Biochemist: The target is a DUF2845 domain-containing protein from Xanthomonadales: MIRILPILLLTSLAMTANAQDPAAADTFEREALKALKAAHAAKKSVVIHIGGQTVAGGIKAIGPDSIIISNREHATIIVRRERIDAIEAD

The starting binder is a nanobody: QVQLVESGGGLVQAGGSLRLSCAASGIDISFAEMAWYRQDPGKQRALVARIISSRDIKYDDSVKGRFTISRDNAKNTVHLQMNSLKPEDTAVYYCNAFDFFSRKDYWGQGTQVTVSS

A model of the two together, with the target as the first chain:
């Protein structure tokens, strides 16, 4: 049903992609950028998964190949968008 | 003109429960690290629990399994459910907000929690 907000469901679930499947990688990149832009515009915090590590905080900026995150521990965390394994957003 | 107002403290017997609430105004808690700190007489404030999102929560080891931090972004409130309370949980509890953009900390006035044996 359209009243179910697919974006909220996608942003509350971890997204991953198999790098060996170009169609799956394109889908992940498109949906990940959409989720990052939505969280940035709504001023919502995110949890980013990178190689078994997590980075949590607020998105300060979204660039062409990176994002900038701020949290209490670090004013600036630069994350390469291509290295993101999953995104969790409330 | 950020304001954090704590409530829900008081006197309770050991083994009992309390629910602390923090109502925030002038700040959107969805873009902040929200936390509860405690202060013992003569000591520095210590982290009890903090929440960045529903998926990123940290507790002090002494309260794990007994305390639960949560937030209601729609009401702009954060809570601390305190179960299985012990006399050593007696302290003044402070709500804290850290705004990710301004990188400023904001504090409430504190609420006393007293656990009698």
């Amino acid at each position: 049903m359209i009243r179910i907000l697919p974006i909220l469901l996608l942003t509350s679930l971890a997204m991953t992609a198999n790098a060996q499947d170009p169609a799956a990688a394109d889908t992940f990149e498109r949906e990940a950028l959409k989720a990052l832009k939505a969280a940035h515009a709504a001023k919502k915090s995110v949890v980013i998964h990178i190689g078994g590590q997590t980075v949590a905080g607020g998105i300060k900026a979204i660039g062409p190949d990176s994002i900038i995150i701020s949290n209490r521990e670090h004013a600036t965390i630069i994350v390469r968008r291509e290295r993101i394994d999953a995104i969790e957003a409330d | 003109q950020v304001q954090l107002v704590e409530s829900g403290g008081g006197l309770v017997q050991a083994g009992g429960s309390l629910r602390l609430s923090c109502a925030a105004s002038g700040i959107d808690i969805s873009f902040a690290e929200m936390a509860w700190y405690r202060q013992d007489p003569g000591k520095q404030r210590a982290l009890v629990a903090r929440i960045i999102s529903s998926r990123d929560i940290k507790y002090d080891d002494s309260v794990k399994g007994r305390f639960t931090i949560s937030r209601d972004n729609a009401k702009n409130t954060v809570h601390l459910q305190m179960n299985s309370l012990k006399p050593e949980d007696t302290a003044v509890y402070y709500c804290n907000a850290f705004d990710f953009f301004s990188r400023k900390d904001y504090w409430g006035q504190g609420t006393q929690v007293t656990v009698s044996s």

Numbering runs sequentially along each chain, with no antibody scheme. How does the nanobody sit?

Structural biologist: The structures and binding effects here all come from computation, with nothing measured. In CDR1, S30 makes a backbone hydrogen bond with target S45, and F31 lies against target K43, K44 and G58. CDR2 reaches target A56, E88 and D90. CDR3 covers the target loop from N71 to A75, while binder E33 and D105 both form salt bridges with target R72.

Biochemist: The first step pairs S53K with S54T in CDR2. What do they do?

Structural biologist: S53 only grazes target S45, V47 and D90, while S54 hydrogen-bonds to D90. The pair is expected to make little difference, so the starting design remains the current lead. K53 forms a salt bridge with target D90 and packs along the neighbouring strand, but T54 has no lasting contact. Gain and loss may cancel.

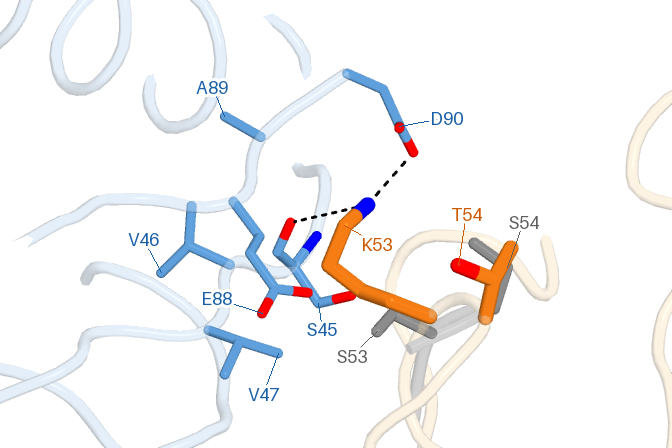
S53K and S54T near target S45, V47 and D90, with old side chains gray, new ones orange and target residues blue. Dashes in these pictures mark polar contacts in a single prediction; only those that persist from model to model count as bonds in the text.

Biochemist: What about S53N with F100L in CDR3?

Structural biologist: Alongside the lightly engaged S53, this replaces a ring that rests on target G57, G58 and N71 and bonds through its backbone to S70. Predicted binding stays about level, and neither is kept. N53 hydrogen-bonds to target S45 and D90, while L100 keeps the packing but drops the S70 bond. Binder F31 also loses some packing, so this may be another trade.

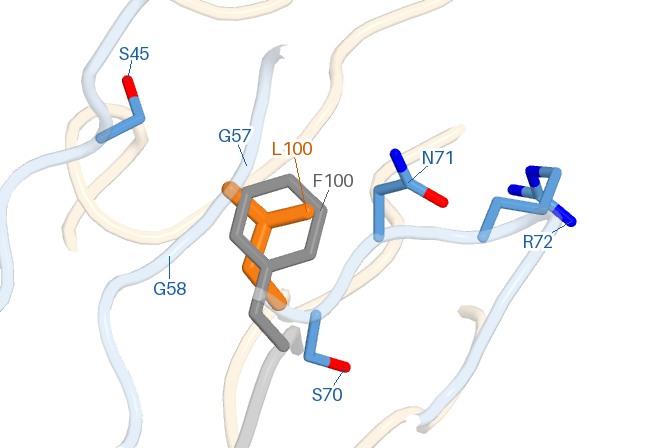
F100L beside target G57, G58, S70 and N71.

Biochemist: And F101D, next door?

Structural biologist: F101 merely brushes target I59 and K60. The substitution is expected to help greatly, and it gives us a new current lead. D101 forms salt bridges with target K43 and K60, plus a backbone hydrogen bond to K60. An acid between two lysines probably does far more than an idle ring, enough to outweigh small losses at binder F31 and F100.

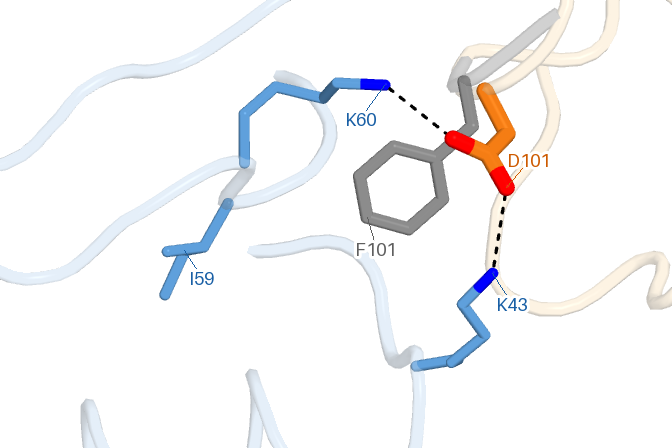
F101D with target K43, I59 and K60.

Biochemist: With D101 in place, how does D28I in CDR1 fare?

Structural biologist: D28 hardly reaches target K43. Isoleucine is expected to help a great deal and is carried forward. I28 packs against K43, whose charge is already paired with binder D101. Lysine has a long hydrocarbon stem, and covering it may be worth more than offering a second acid.

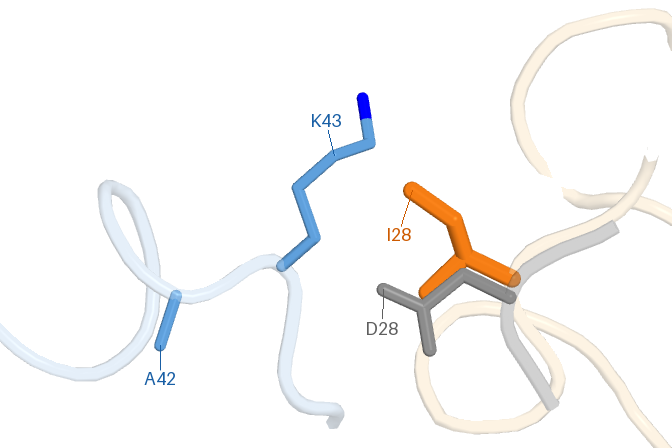
D28I next to target A42 and K43.

Biochemist: Staying in CDR1, what does A32L do?

Structural biologist: A32 has just a glancing contact with target S45. Leucine is expected to hurt badly, so alanine stays. L32 finds no stable partner, and although two backbone hydrogen bonds appear elsewhere, binder I28, F31 and E33 lose packing on target K43, I59 and R72 respectively. The extra bulk may displace the loop.

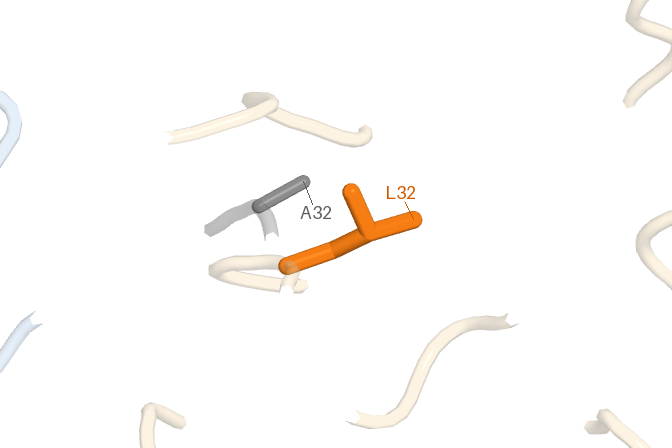
A32L, with no target residue close enough to be drawn.

Biochemist: Now F100L by itself, on the current lead?

Structural biologist: The ring still lies on target G57, G58 and N71. This time the substitution is expected to hurt severely, and F100 is retained. L100 keeps N71 and gains a backbone bond to target K60, but leaves both glycines. Glycines expose flat backbone that probably suits a ring. Leucine did reach them earlier, with S53N and before D101 and I28, so its cost seems to depend on context.

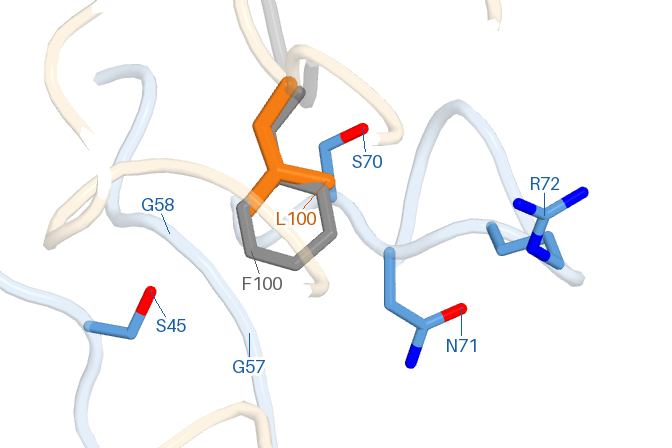
F100L against target G57, G58 and N71.

Biochemist: What happens with R103F and D105L together in CDR3?

Structural biologist: R103 hydrogen-bonds to target S70 and the backbone of N71 and R72, and rests on A75. D105 pairs with target R72. The combination is expected to hurt heavily and is dropped. No reliable binding pose emerges. Stripping away so many polar links is a plausible cause, though this step can't divide the blame.

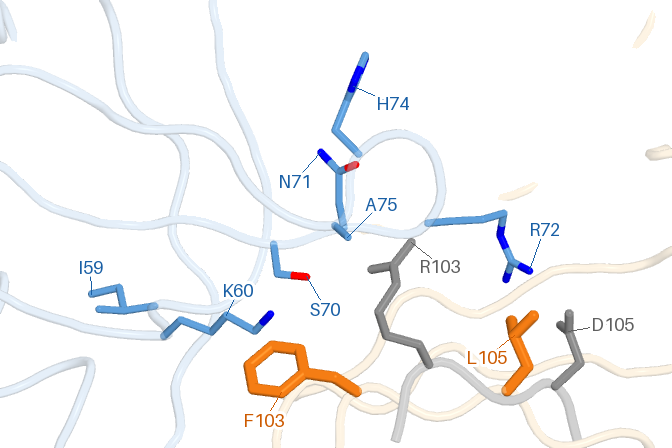
R103F and D105L near target S70, N71, R72 and A75.

Biochemist: And S30A, back in CDR1?

Structural biologist: In the current lead, S30 hydrogen-bonds to the backbone of target K43, touches K44 and bonds to S45 through its own backbone. Alanine is expected to hurt, so serine stays. A30 preserves everything except the K43 bond, which suggests that the hydroxyl itself contributes.

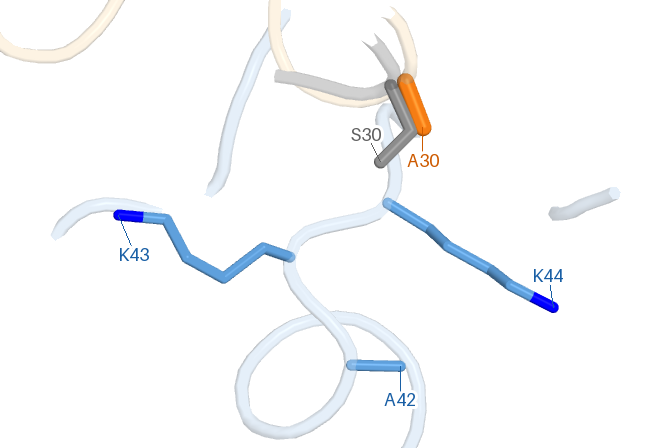
S30A beside target A42, K43 and K44.

Biochemist: How about its neighbour, with F31L?

Structural biologist: F31 spans target K43, G58 and I59. This substitution is also expected to hurt and isn't kept. L31 reaches only K43, and binder D101 loses its salt bridge to that lysine. The larger ring may both cover the strand and hold K43 in position.

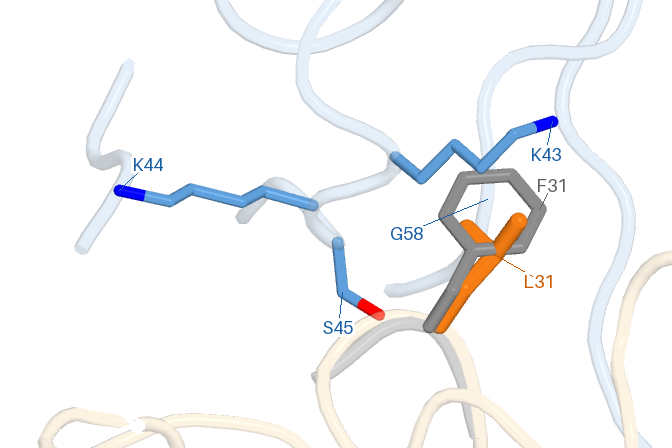
F31L near target K43 and G58, with the old binder laid onto the new pose.

Biochemist: What does D105K do alone?

Structural biologist: It replaces the acid paired with target R72. That is expected to hurt a great deal, and D105 stays. The model can't place the binder with confidence, probably because attraction to the arginine becomes repulsion. Losing this salt bridge could also account for the result with R103F and D105L.

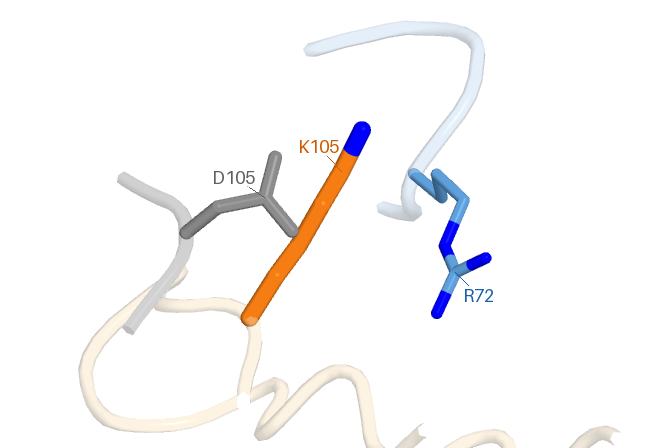
D105K with target R72.

Biochemist: Next come S53M and R103W. What follows?

Structural biologist: S53 skims target V47 and D90, while R103 has its hydrogen bonds to S70, N71 and R72 and its contact with A75. Together they are expected to help, and both enter the current lead. M53 lies across target V46, V47, E88, A89 and D90. W103 keeps a bond to the backbone of target N71 and packs on H74 and A75. Binder R55 and D56 lose some packing, but the added nonpolar coverage probably outweighs it. Neither substitution can claim the credit alone.

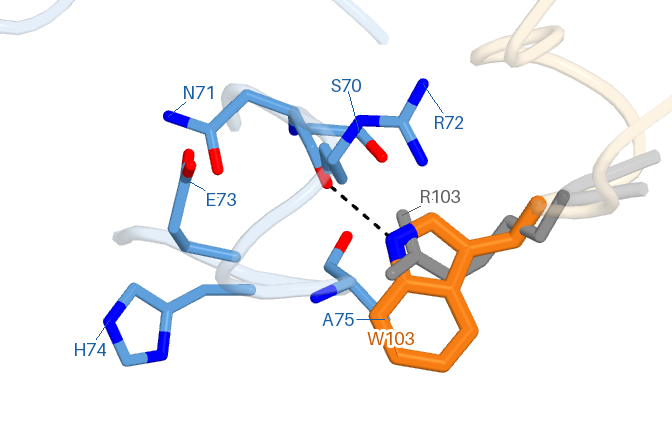
R103W against target N71, H74 and A75.

Biochemist: On that background, what about F31R?

Structural biologist: F31 now packs against target K43, G58, I59 and K60, with a backbone bond to K43. Arginine is expected to hurt sharply and is rejected. No convincing pose remains. It would put a positive charge between two lysines and remove the ring that leucine already failed to replace.

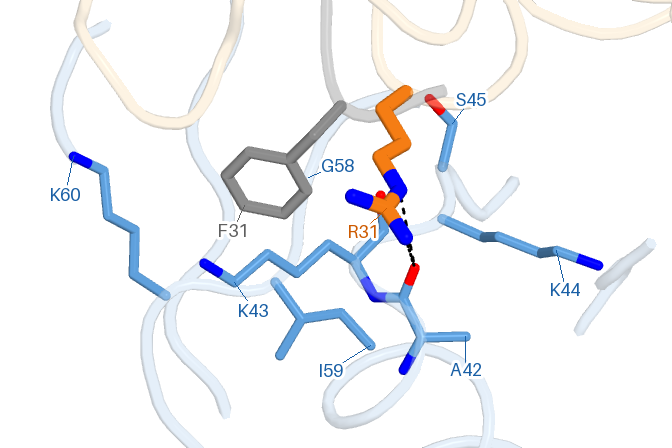
F31R among target K43, G58, I59 and K60.

Biochemist: And I52G in CDR2?

Structural biologist: I52 rests on target A56. The substitution is expected to hurt greatly, so isoleucine stays. The binder's placement becomes uncertain, which one lost contact hardly explains. The side chain may also support the shape of CDR2, which glycine would loosen.

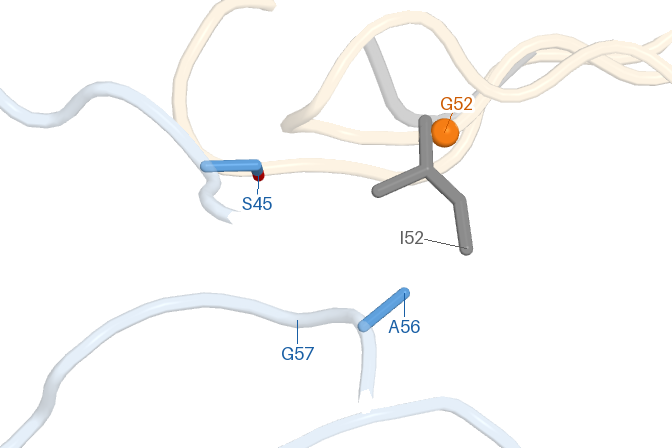
I52G near target S45, A56 and G57, with the variant laid onto the earlier design's pose.

Biochemist: What about I52P combined with E33D?

Structural biologist: I52 has that A56 contact, and binder E33 both packs against target R72 and pairs with its charge. The pair is expected to hurt badly and is discarded. Again there is no dependable pose. Aspartate may be too short and proline may distort CDR2, but their effects can't be separated.

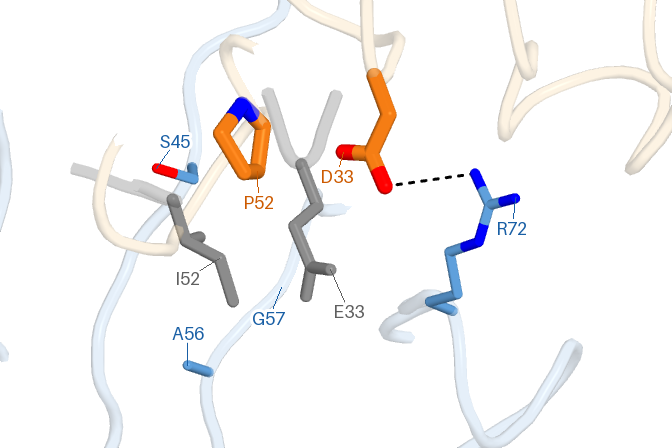
E33D and I52P near target A56 and R72.

Biochemist: How do S54R and W103F fare?

Structural biologist: S54 bonds to target D90 through side chain and backbone, and W103 bonds to N71 while covering H74 and A75. They are expected to hurt substantially, leaving the current lead unchanged. R54 scarcely meets D90 despite the opposite charge. F103 packs on target R72, H74 and A75 but lacks tryptophan's NH for the N71 bond. Lost hydrogen bonds at either site could be responsible.

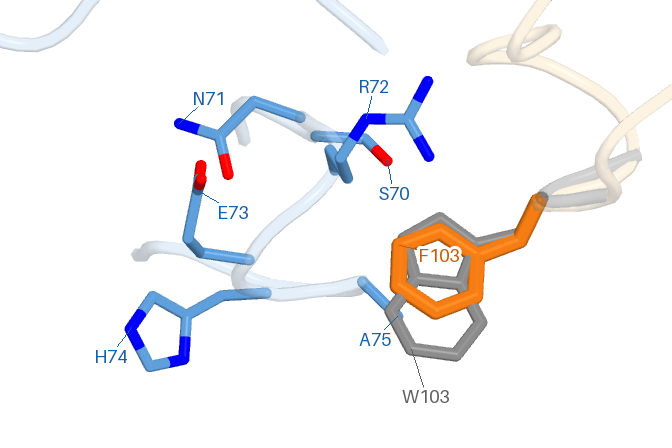
W103F beside target N71, R72, H74 and A75.

Biochemist: And if W103F comes with S30Y?

Structural biologist: W103 has the same contacts, and S30 sits close against target K43, K44 and S45. This pair is expected to hurt severely too, and isn't kept. The model finds no trustworthy pose. Tyrosine may crowd a tight backbone contact, though both substitutions remain suspects.

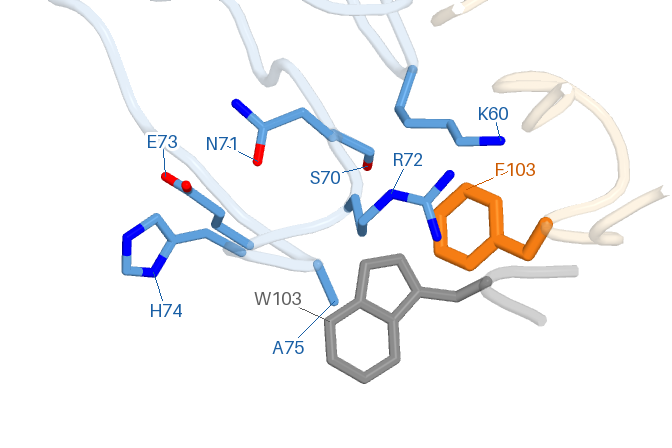
W103F near target N71, H74 and A75.

Biochemist: What does F100W do?

Structural biologist: F100 now covers target G57, G58, S70 and N71, with a backbone bond to K60. Tryptophan is expected to neither help nor hurt appreciably, so phenylalanine stays. W100 keeps those contacts and adds a hydrogen bond to target S45, while binder E33 and D101 each lose a contact. Either ring seems able to cover the glycines.

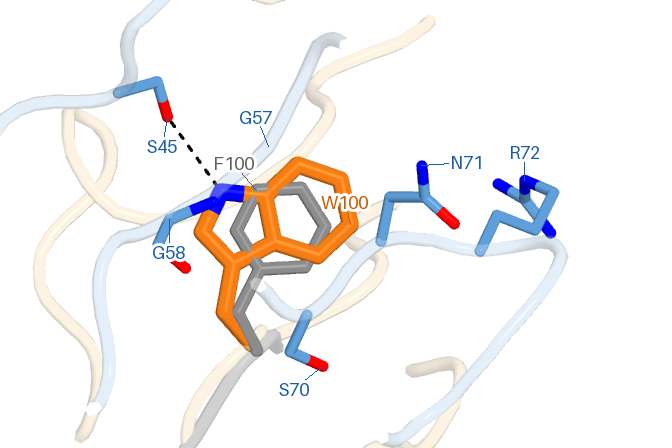
F100W with target S45, G57, G58, S70 and N71.

Biochemist: And S30Y on its own?

Structural biologist: It replaces the serine fitted against target K43, K44 and S45. The substitution is expected to hurt greatly and is dropped. No pose is predicted with confidence, probably because the ring can't fit where the backbones meet. S30Y alone is therefore enough to explain its earlier result with W103F.

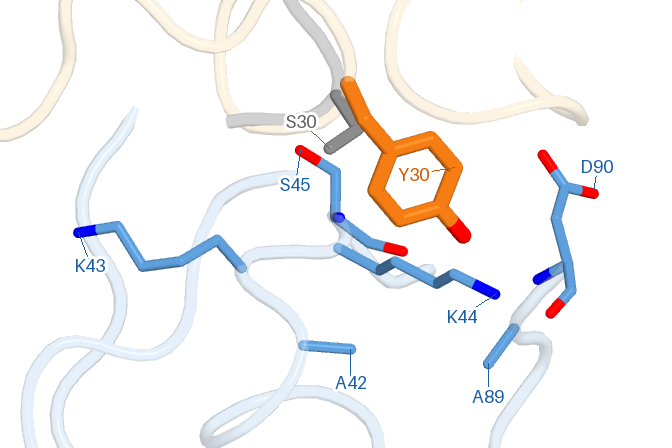
S30Y near target K43, K44 and S45, with the variant laid onto the earlier design's pose.

Biochemist: Which design is best overall?

Structural biologist: The one carrying D28I, S53M, F101D and R103W. It has a confidently modelled interface and is predicted to bind far better than the start: QVQLVESGGGLVQAGGSLRLSCAASGIIISFAEMAWYRQDPGKQRALVARIIMSRDIKYDDSVKGRFTISRDNAKNTVHLQMNSLKPEDTAVYYCNAFDFDSWKDYWGQGTQVTVSS

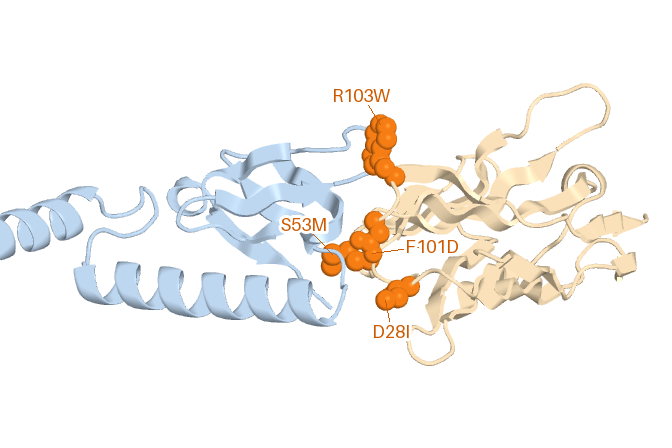
The final complex, with the target pale blue, the binder pale orange and side chains that differ from the start as orange spheres.

Biochemist: So what does this target want from a binder?

Structural biologist: The predictions favor acids facing its basic residues: binder D101 between target K43 and K60, and D105, alongside E33, at target R72. They favor aromatic rings at binder 31 and 100 over the target strand from G57 to K60, and nonpolar side chains at 28 and 52, against target K43 and A56. Binder M53 over target V46 and V47 and W103 against H74 and A75 are favored as a pair.

Small serines suit the close hydrogen bonds, at binder 30 against the target backbone and probably at 54 against target D90. The predictions argue against bulk at binder 30 or 32, positive charge at 31 or 105, leucine in place of the ring at 31 or 100, and glycine at 52.